Researcher: The target is the Halobacterial output domain-containing protein from Halorubraceae.

Target sequence: MSVTATGHAESPSQAVVEAVAEREGVDPTDLTVPLYDAVDPEALDAVVQEALKYDDPSFRIEFRYYGYTISVSADGSVEVSETA

Starting minibinder: SSSSSSSKLTLEIANKDGEILLEFSLKPDDPDEEESMREVEKRLDDFFKGFPPEEAKKYIKLGKIAFKLALSKARKNKGDKDKFLKIEQYLPIN

The predicted pose of the binder on its target:
């Protein structure tokens, strides 16, 4: 099962936090593991923001966070899925 | 049980079918960032040399920024966390 979060986040990294919090059923501030432990939020934002400048949206970033597999696409969309 | 070499930080460049054309790996505990970045830059330059200049510049820049993300993850993790990061860039070619 996947959750896509867009529209309310100011940045890709915030979108990841919000998507995981929605999956957990909690407020983002209640997450016990900060995103910083999994990836550098500024670096993640930089990659996605650079990709958004181009009309070629063909990349995908995948990492593990909060026990999920997080997939961030070039258009800034975030998917949260179970790891197998 | 799978042998977990999945604790790896990778950047993959693939065609539109998902075939890997170029791959960079960084071990999570190998911190020579400047040498790794120089090697990535050279390989990206060589690989994209056959592309139109404007496309080459775009893909090289994005690849370099993406690899910096991988380096930052290797640098900041405390060694016993899940050190998995995969970045796939899909080119509009076969």
């Amino acid at each position: 099962m996947s959750v896509t979060a867009t529209g309310h986040a100011e940045s890709p990294s915030q979108a990841v936090v919000e998507a995981v919090a929605e999956r957990e059923g909690v407020d983002p501030t209640d997450l016990t593991v900060p995103l910083y432990d999994a990836v550098d939020p500024e670096a993640l934002d930089a990659v996605v923001q650079e990709a958004l400048k181009y009309d070629d949206p063909s990349f995908r970033i995948e990492f593990r966070y909060y026990g999920y597999t997080i997939s961030v696409s070039a258009d800034g969309s975030v998917e949260v899925s179970e790891t197998a | 049980s799978s042998s977990s070499s999945s604790s790896k930080l990778t950047l993959e460049i693939a065609n539109k079918d998902g075939e890997i054309l170029l791959e960079f790996s960084l071990k999570p505990d190998d911190p020579d960032e400047e040498e790794s970045m120089r090697e990535v830059e050279k390989r990206l330059d060589d690989f994209f040399k056959g592309f139109p200049p404007e496309e080459a510049k775009k893909y090289i820049k994005l690849g370099k920024i993406a690899f910096k993300l991988a380096l930052s993850k290797a640098r900041k993790n405390k060694g016993d966390k899940d050190k998995f990061l995969k970045i796939e860039q899909y080119l509009p070619i076969n």

Modeller: All structures and binding effects discussed here are computed predictions, not measurements.

Researcher: The first mutant is L69I. In the binder's second helix, L69 rests against target A43, L44, V47 and I61. Does the change hurt or help binding?

Modeller: It hurts predicted binding badly, so the starting design remains the parent sequence. Isoleucine keeps target A43 and V47 but loses L44 and I61. Although equally hydrophobic, it branches closer to the backbone and probably cannot reach as far into this patch.

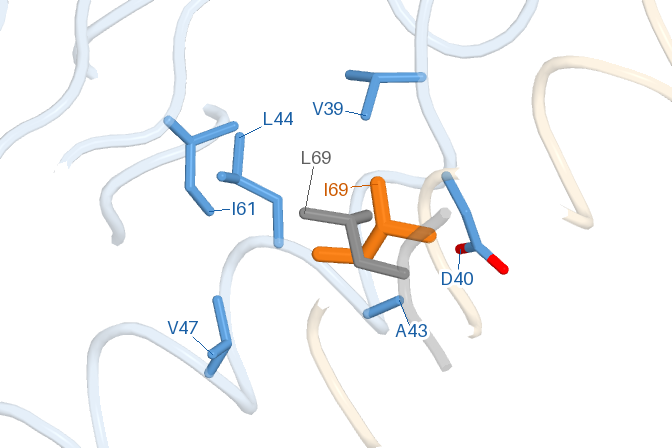
L69I beside target A43, L44, V47 and I61, with the old side chain gray, the new one orange and target residues blue. Only one of the repeated predictions is pictured each time, with dashes for its possible hydrogen bonds; only those that persist from model to model count as bonds in the text.

Researcher: F84, in the binder's third strand, lies across target E62, F63 and R64. Is F84A bad news for binding?

Modeller: Yes, predicted binding suffers. Alanine only grazes those residues, which suggests that a broad ring is useful for covering this stretch of target strand.

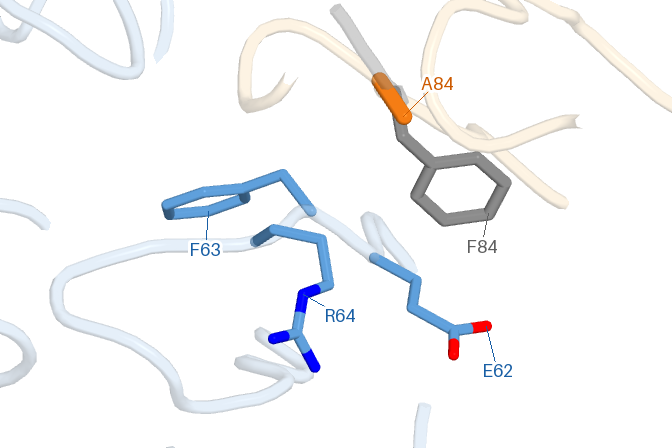
F84A beside target E62, F63 and R64.

Researcher: Binder loop residue K76 hydrogen-bonds to the backbone of target Y36 and touches Y36, V39 and D40. Which way does binding move with K76F?

Modeller: It stays about flat in the prediction. Phenylalanine touches only target Y36, without the hydrogen bond, and binder K58 loses its salt bridge to target D56. Either those contacts matter little or the ring compensates.

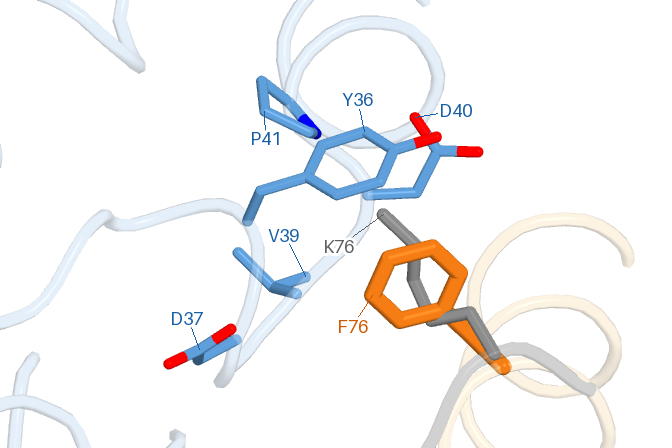
K76F beside target Y36, V39 and D40.

Researcher: Binder loop residue N77 grazes target D37, and binder strand residue K86 shares a backbone hydrogen bond with target E62. Does N77Y with K86N make a stronger partner than the parent sequence?

Modeller: No, a roughly equivalent one is predicted, so neither change is kept. Tyrosine lies along target Y36 through V39 and hydrogen-bonds to the backbone of Y36, A38 and V39, while binder N86 retains the bond to target E62. The extra contacts bring no net gain, though the changes could offset each other.

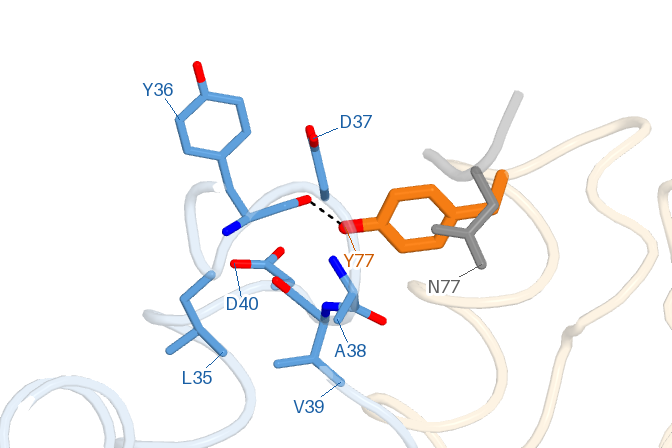
N77Y beside target Y36, D37, A38 and V39.

Researcher: Binder helix residue Y59 hydrogen-bonds to target D56, and binder loop residue D82 forms a salt bridge with target R64. What does Y59I with D82S do to binding?

Modeller: It greatly weakens predicted binding, leaving no reliable bound arrangement. Isoleucine lacks the hydroxyl and serine lacks the charge, so either loss, or both, could be responsible.

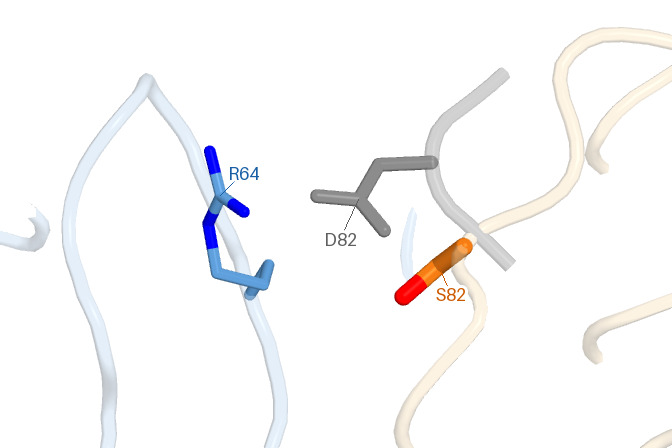
D82S beside target R64.

Researcher: Binder helix residue K73 hydrogen-bonds to the backbone of target A38, and binder D82 pairs with target R64. Does K73Q with D82E hurt or help?

Modeller: It hurts, by prediction. Yet both interactions survive, and glutamine adds contact with target V39. Binder S72 also gains a hydrogen bond to target D40, and binder K83 one to the backbone of target D37. The contacts do not explain the decline.

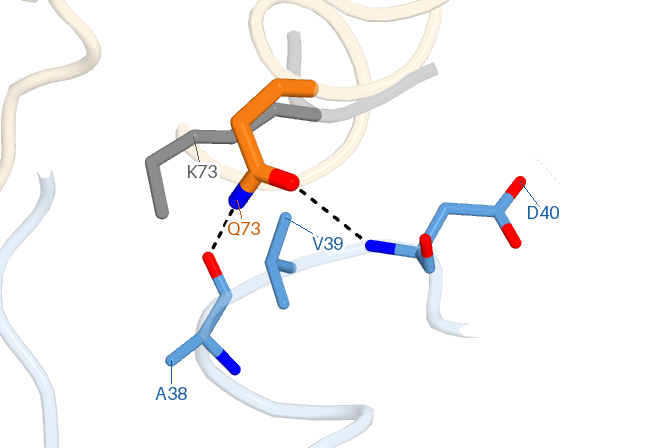
K73Q beside target A38, V39 and D40.

Researcher: Binder N77 skims target D37, while L85, in the binder's third strand, sits against target F63. Is N77Y with L85N bad news?

Modeller: Yes, predicted binding suffers severely, and the binder cannot be placed with confidence. Since N77Y appears in an earlier neutral mutant, suspicion falls on L85N, which offers a polar amide to a hydrophobic ring.

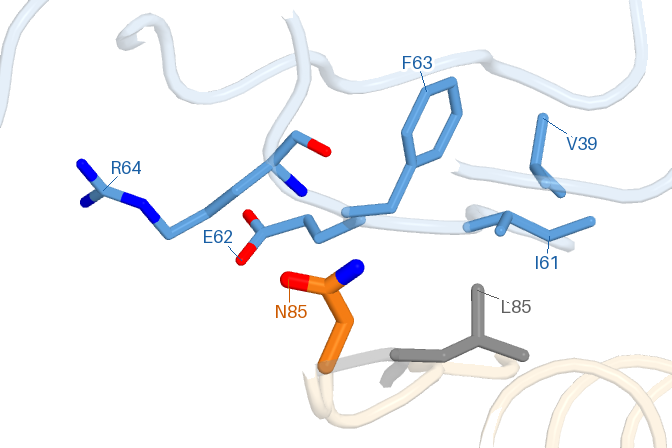
L85N beside target V39, I61 and F63.

Researcher: Binder L69 meets target A43, L44, V47 and I61, and binder L85 meets target F63. Which direction does binding take with L69E plus L85A?

Modeller: Steeply downward in the prediction, with no dependable complex. Burying a charge is probably costly, as is shortening a hydrophobic side chain, but this pair cannot separate the effects.

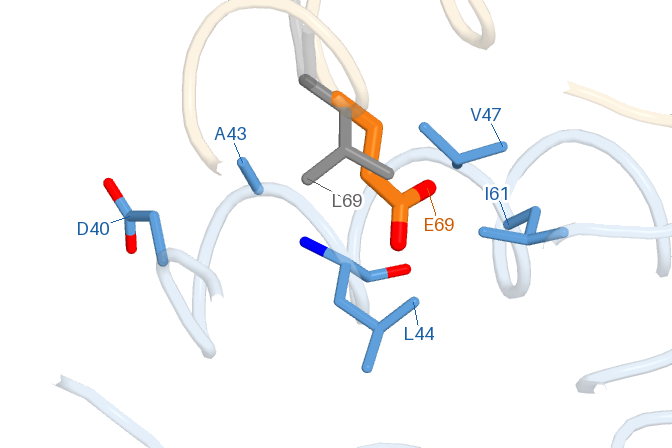
L69E, with the mutant laid onto the earlier design's pose, beside target A43, L44, V47 and I61.

Researcher: L85W alone enlarges the binder side chain against target F63. Does it give the target a stronger partner than the parent sequence?

Modeller: No, a far weaker one is predicted, and its placement is uncertain. Hydrophobicity alone seems insufficient here: tryptophan's rigid rings may not fit the space that leucine occupies.

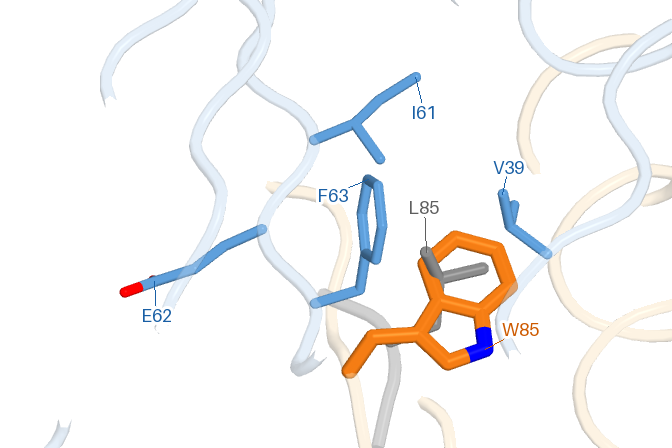
L85W beside target V39, I61, E62 and F63.

Researcher: Binder loop residue K78 has no lasting contact with the target, while binder F84 covers target E62, F63 and R64. What do K78P and F84Y together do?

Modeller: They strengthen predicted binding, and this mutant becomes the parent sequence. Tyrosine preserves the ring's contacts and adds a hydrogen bond to target E62. Proline makes no steady contact but might stiffen the loop. Both are plausible contributors, and neither can be credited alone.

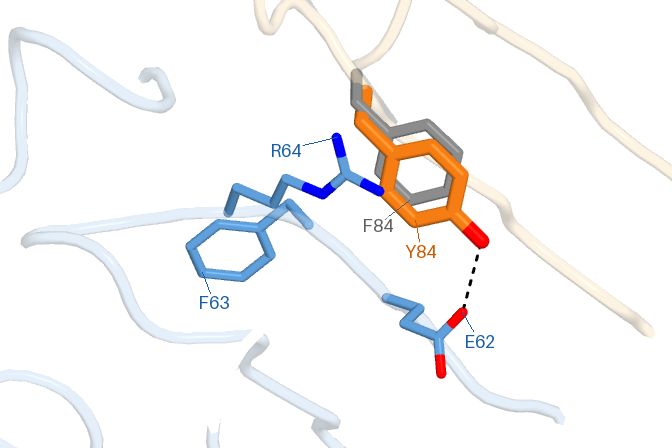
F84Y beside target E62, F63 and R64.

Researcher: In that parent sequence, binder helix residue I65 presses against target A46, V47 and E50. Does I65A hurt or help?

Modeller: It hurts modelled binding. Alanine reaches only target V47. Binder I87 and Q89 gain contact with target F59, but apparently that cannot replace the lost packing between the helices.

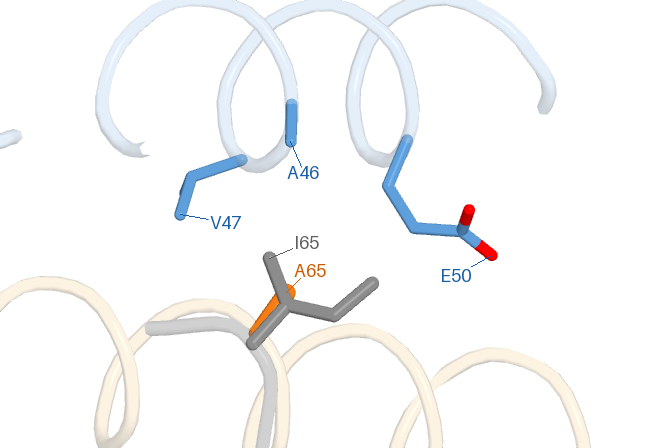
I65A beside target A46, V47 and E50.

Researcher: On the same binder helix, L62 touches target E50, A51 and Y54. Is L62F bad news for binding?

Modeller: No, the prediction is about neutral, and leucine stays. Phenylalanine keeps target E50 and A51, loses Y54 and gains V47 and F59. There seems to be room for a larger hydrophobic group, without a clear reward.

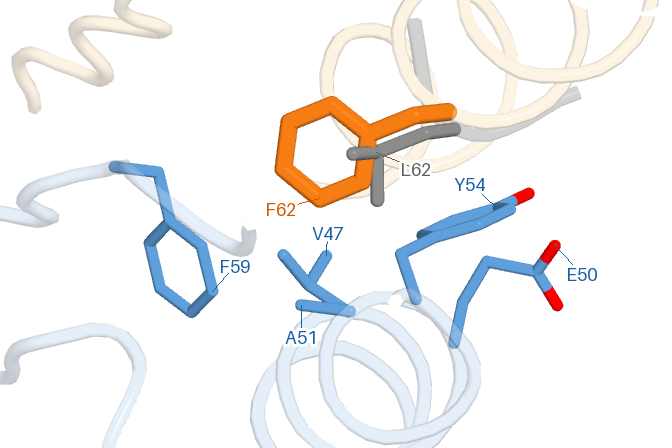
L62F beside target V47, E50, A51, Y54 and F59.

Researcher: Binder helix residue K58 touches target Y54 and hydrogen-bonds to it through its own backbone. Binder loop residue P92 rests on target D56. Does K58S with P92N make a stronger partner?

Modeller: No, a much weaker one is predicted. Serine keeps both interactions with target Y54, asparagine only brushes target D56, and binder Q89 gains contact with target F59. That points tentatively to the loss of proline.

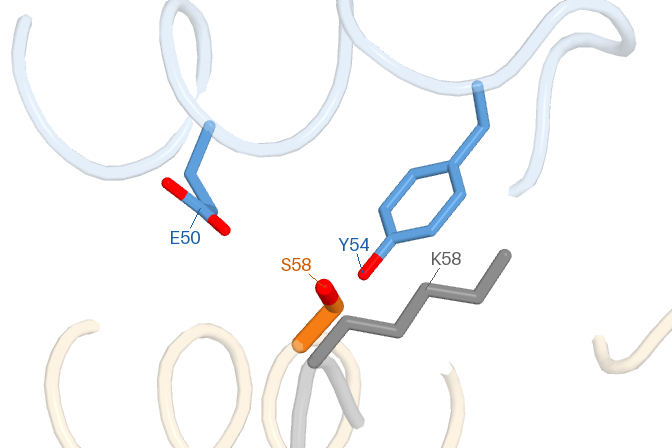
K58S beside target E50 and Y54.

Researcher: What does P92G alone do, replacing the binder proline that rests on target D56?

Modeller: It sharply weakens predicted binding. Glycine holds no stable target contact, and binder L69 loses target V47, although binder Q89 gains target F59. Proline probably supplies both packing and a backbone restraint that helps seat the binder, so its removal could explain the previous mutant too.

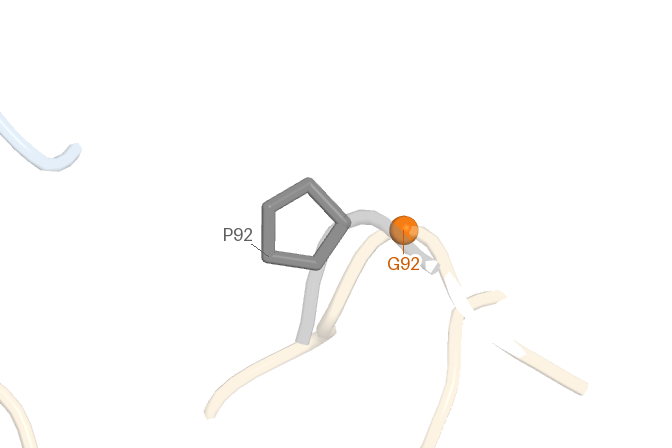
P92G, with the old binder laid onto the new pose and no target residue close enough to be drawn.

Researcher: Binder I65 contacts target A46, V47 and E50, and binder L85 contacts target F63. What happens to binding with I65V plus L85S?

Modeller: It is predicted to weaken greatly, and no trustworthy docking emerges. Valine may reduce helix packing, but small, polar serine is the likelier cause, given how the other mutants lacking L85 fare. The pair does not isolate it.

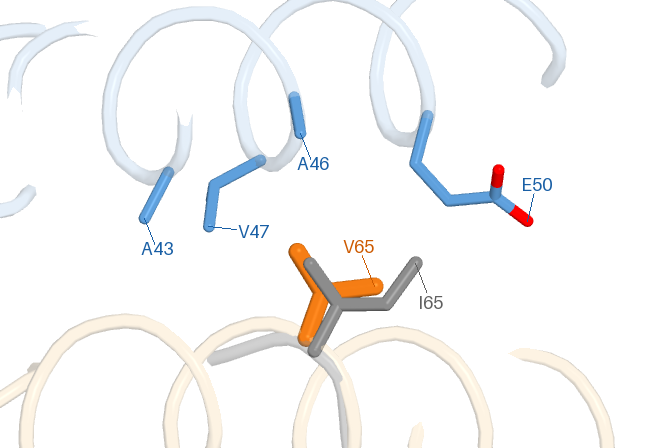
I65V beside target A46, V47 and E50.

Researcher: Now take L69E alone, at the binder position facing target A43, L44, V47 and I61. Does it hurt or help?

Modeller: It hurts predicted binding severely, leaving no convincing bound structure even with binder L85 intact. Glutamate would probably have to shed water in this nonpolar patch without gaining a charged partner.

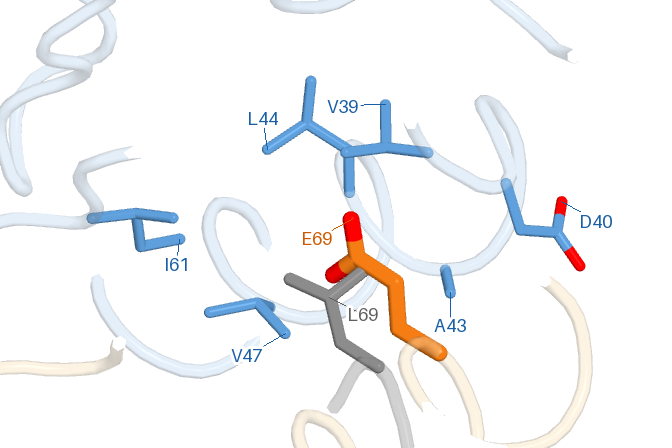
L69E beside target A43, L44, V47 and I61.

Researcher: Binder N77 lightly contacts target D37, and binder strand residue I87 lies against target I61. Is N77S with I87L bad news?

Modeller: Yes, computed binding suffers. Serine has no persistent target contact, leucine keeps target I61 and adds F59, and binder D82 gains packing and a salt bridge with target R64. These contacts do not account for the result. Leucine's lower preference for strands might contribute, but so might N77S.

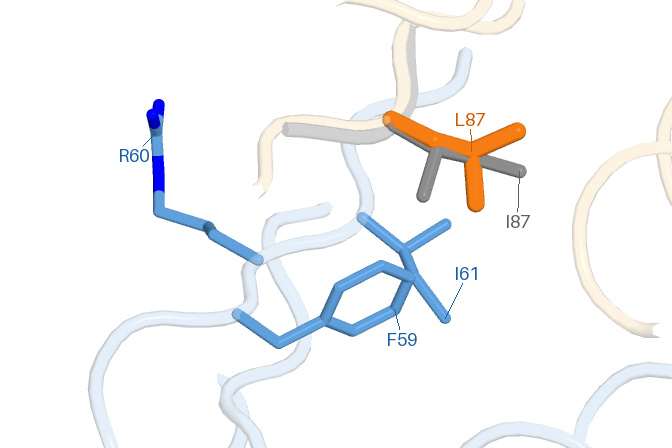
I87L beside target F59, R60 and I61.

Researcher: Binder K86 pairs backbone to backbone with target E62. Which direction does binding move with K86V?

Modeller: Upward in the prediction, so this mutant becomes the parent sequence. The backbone hydrogen bond is unchanged, so the contacts offer no explanation. Valine favors strands and may steady the pairing, although asparagine, a poor strand former, shows no evident cost here alongside N77Y.

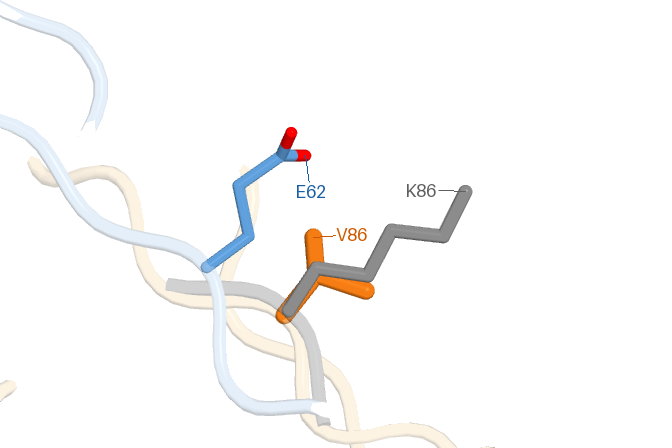
K86V beside target E62.

Researcher: Which design is best overall?

Modeller: The one carrying K78P, F84Y and K86V. It is predicted to bind far better than the start, with a confidently modelled interface.

Final sequence: SSSSSSSKLTLEIANKDGEILLEFSLKPDDPDEEESMREVEKRLDDFFKGFPPEEAKKYIKLGKIAFKLALSKARKNPGDKDKYLVIEQYLPIN

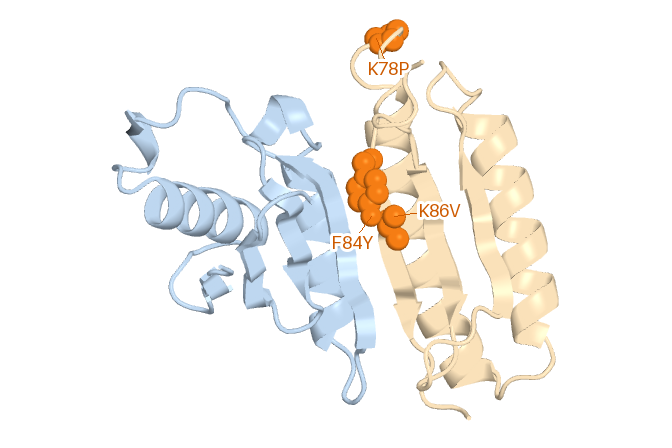
The whole final complex, with the target pale blue, the binder pale orange and the side chains that differ from the start as orange spheres.

Researcher: What does this target want from a binder?

Modeller: The predictions favor a helix and a strand that together cover its hydrophobic surface. On the binder helix, they favor leucine at 69 against target A43, L44, V47 and I61, and isoleucine over alanine at 65. Position 62 accepts leucine or phenylalanine, and nearby binder K61 forms a salt bridge with target E50.

Along the strand, binder V86, E88 and Y90 pair through their backbones with target E62, R60 and S58, and E88 also forms a salt bridge with that arginine. The favored binder side chains are valine at 86, leucine at 85 against target F63, and an aromatic ring at 84, with tyrosine's advantage seen only alongside proline at 78. Isoleucine at 87 is the safer choice, and proline belongs at 92.

The predictions argue against glutamate or isoleucine at binder position 69, alanine at 65 or 84, and glycine at 92. At 85 they disfavor tryptophan, and probably small or polar residues too, though those appear only in paired changes. Extra contacts around binder positions 73 and 77 bring no predicted gain in these mutants, so preserving the close hydrophobic fit and strand pairing comes first.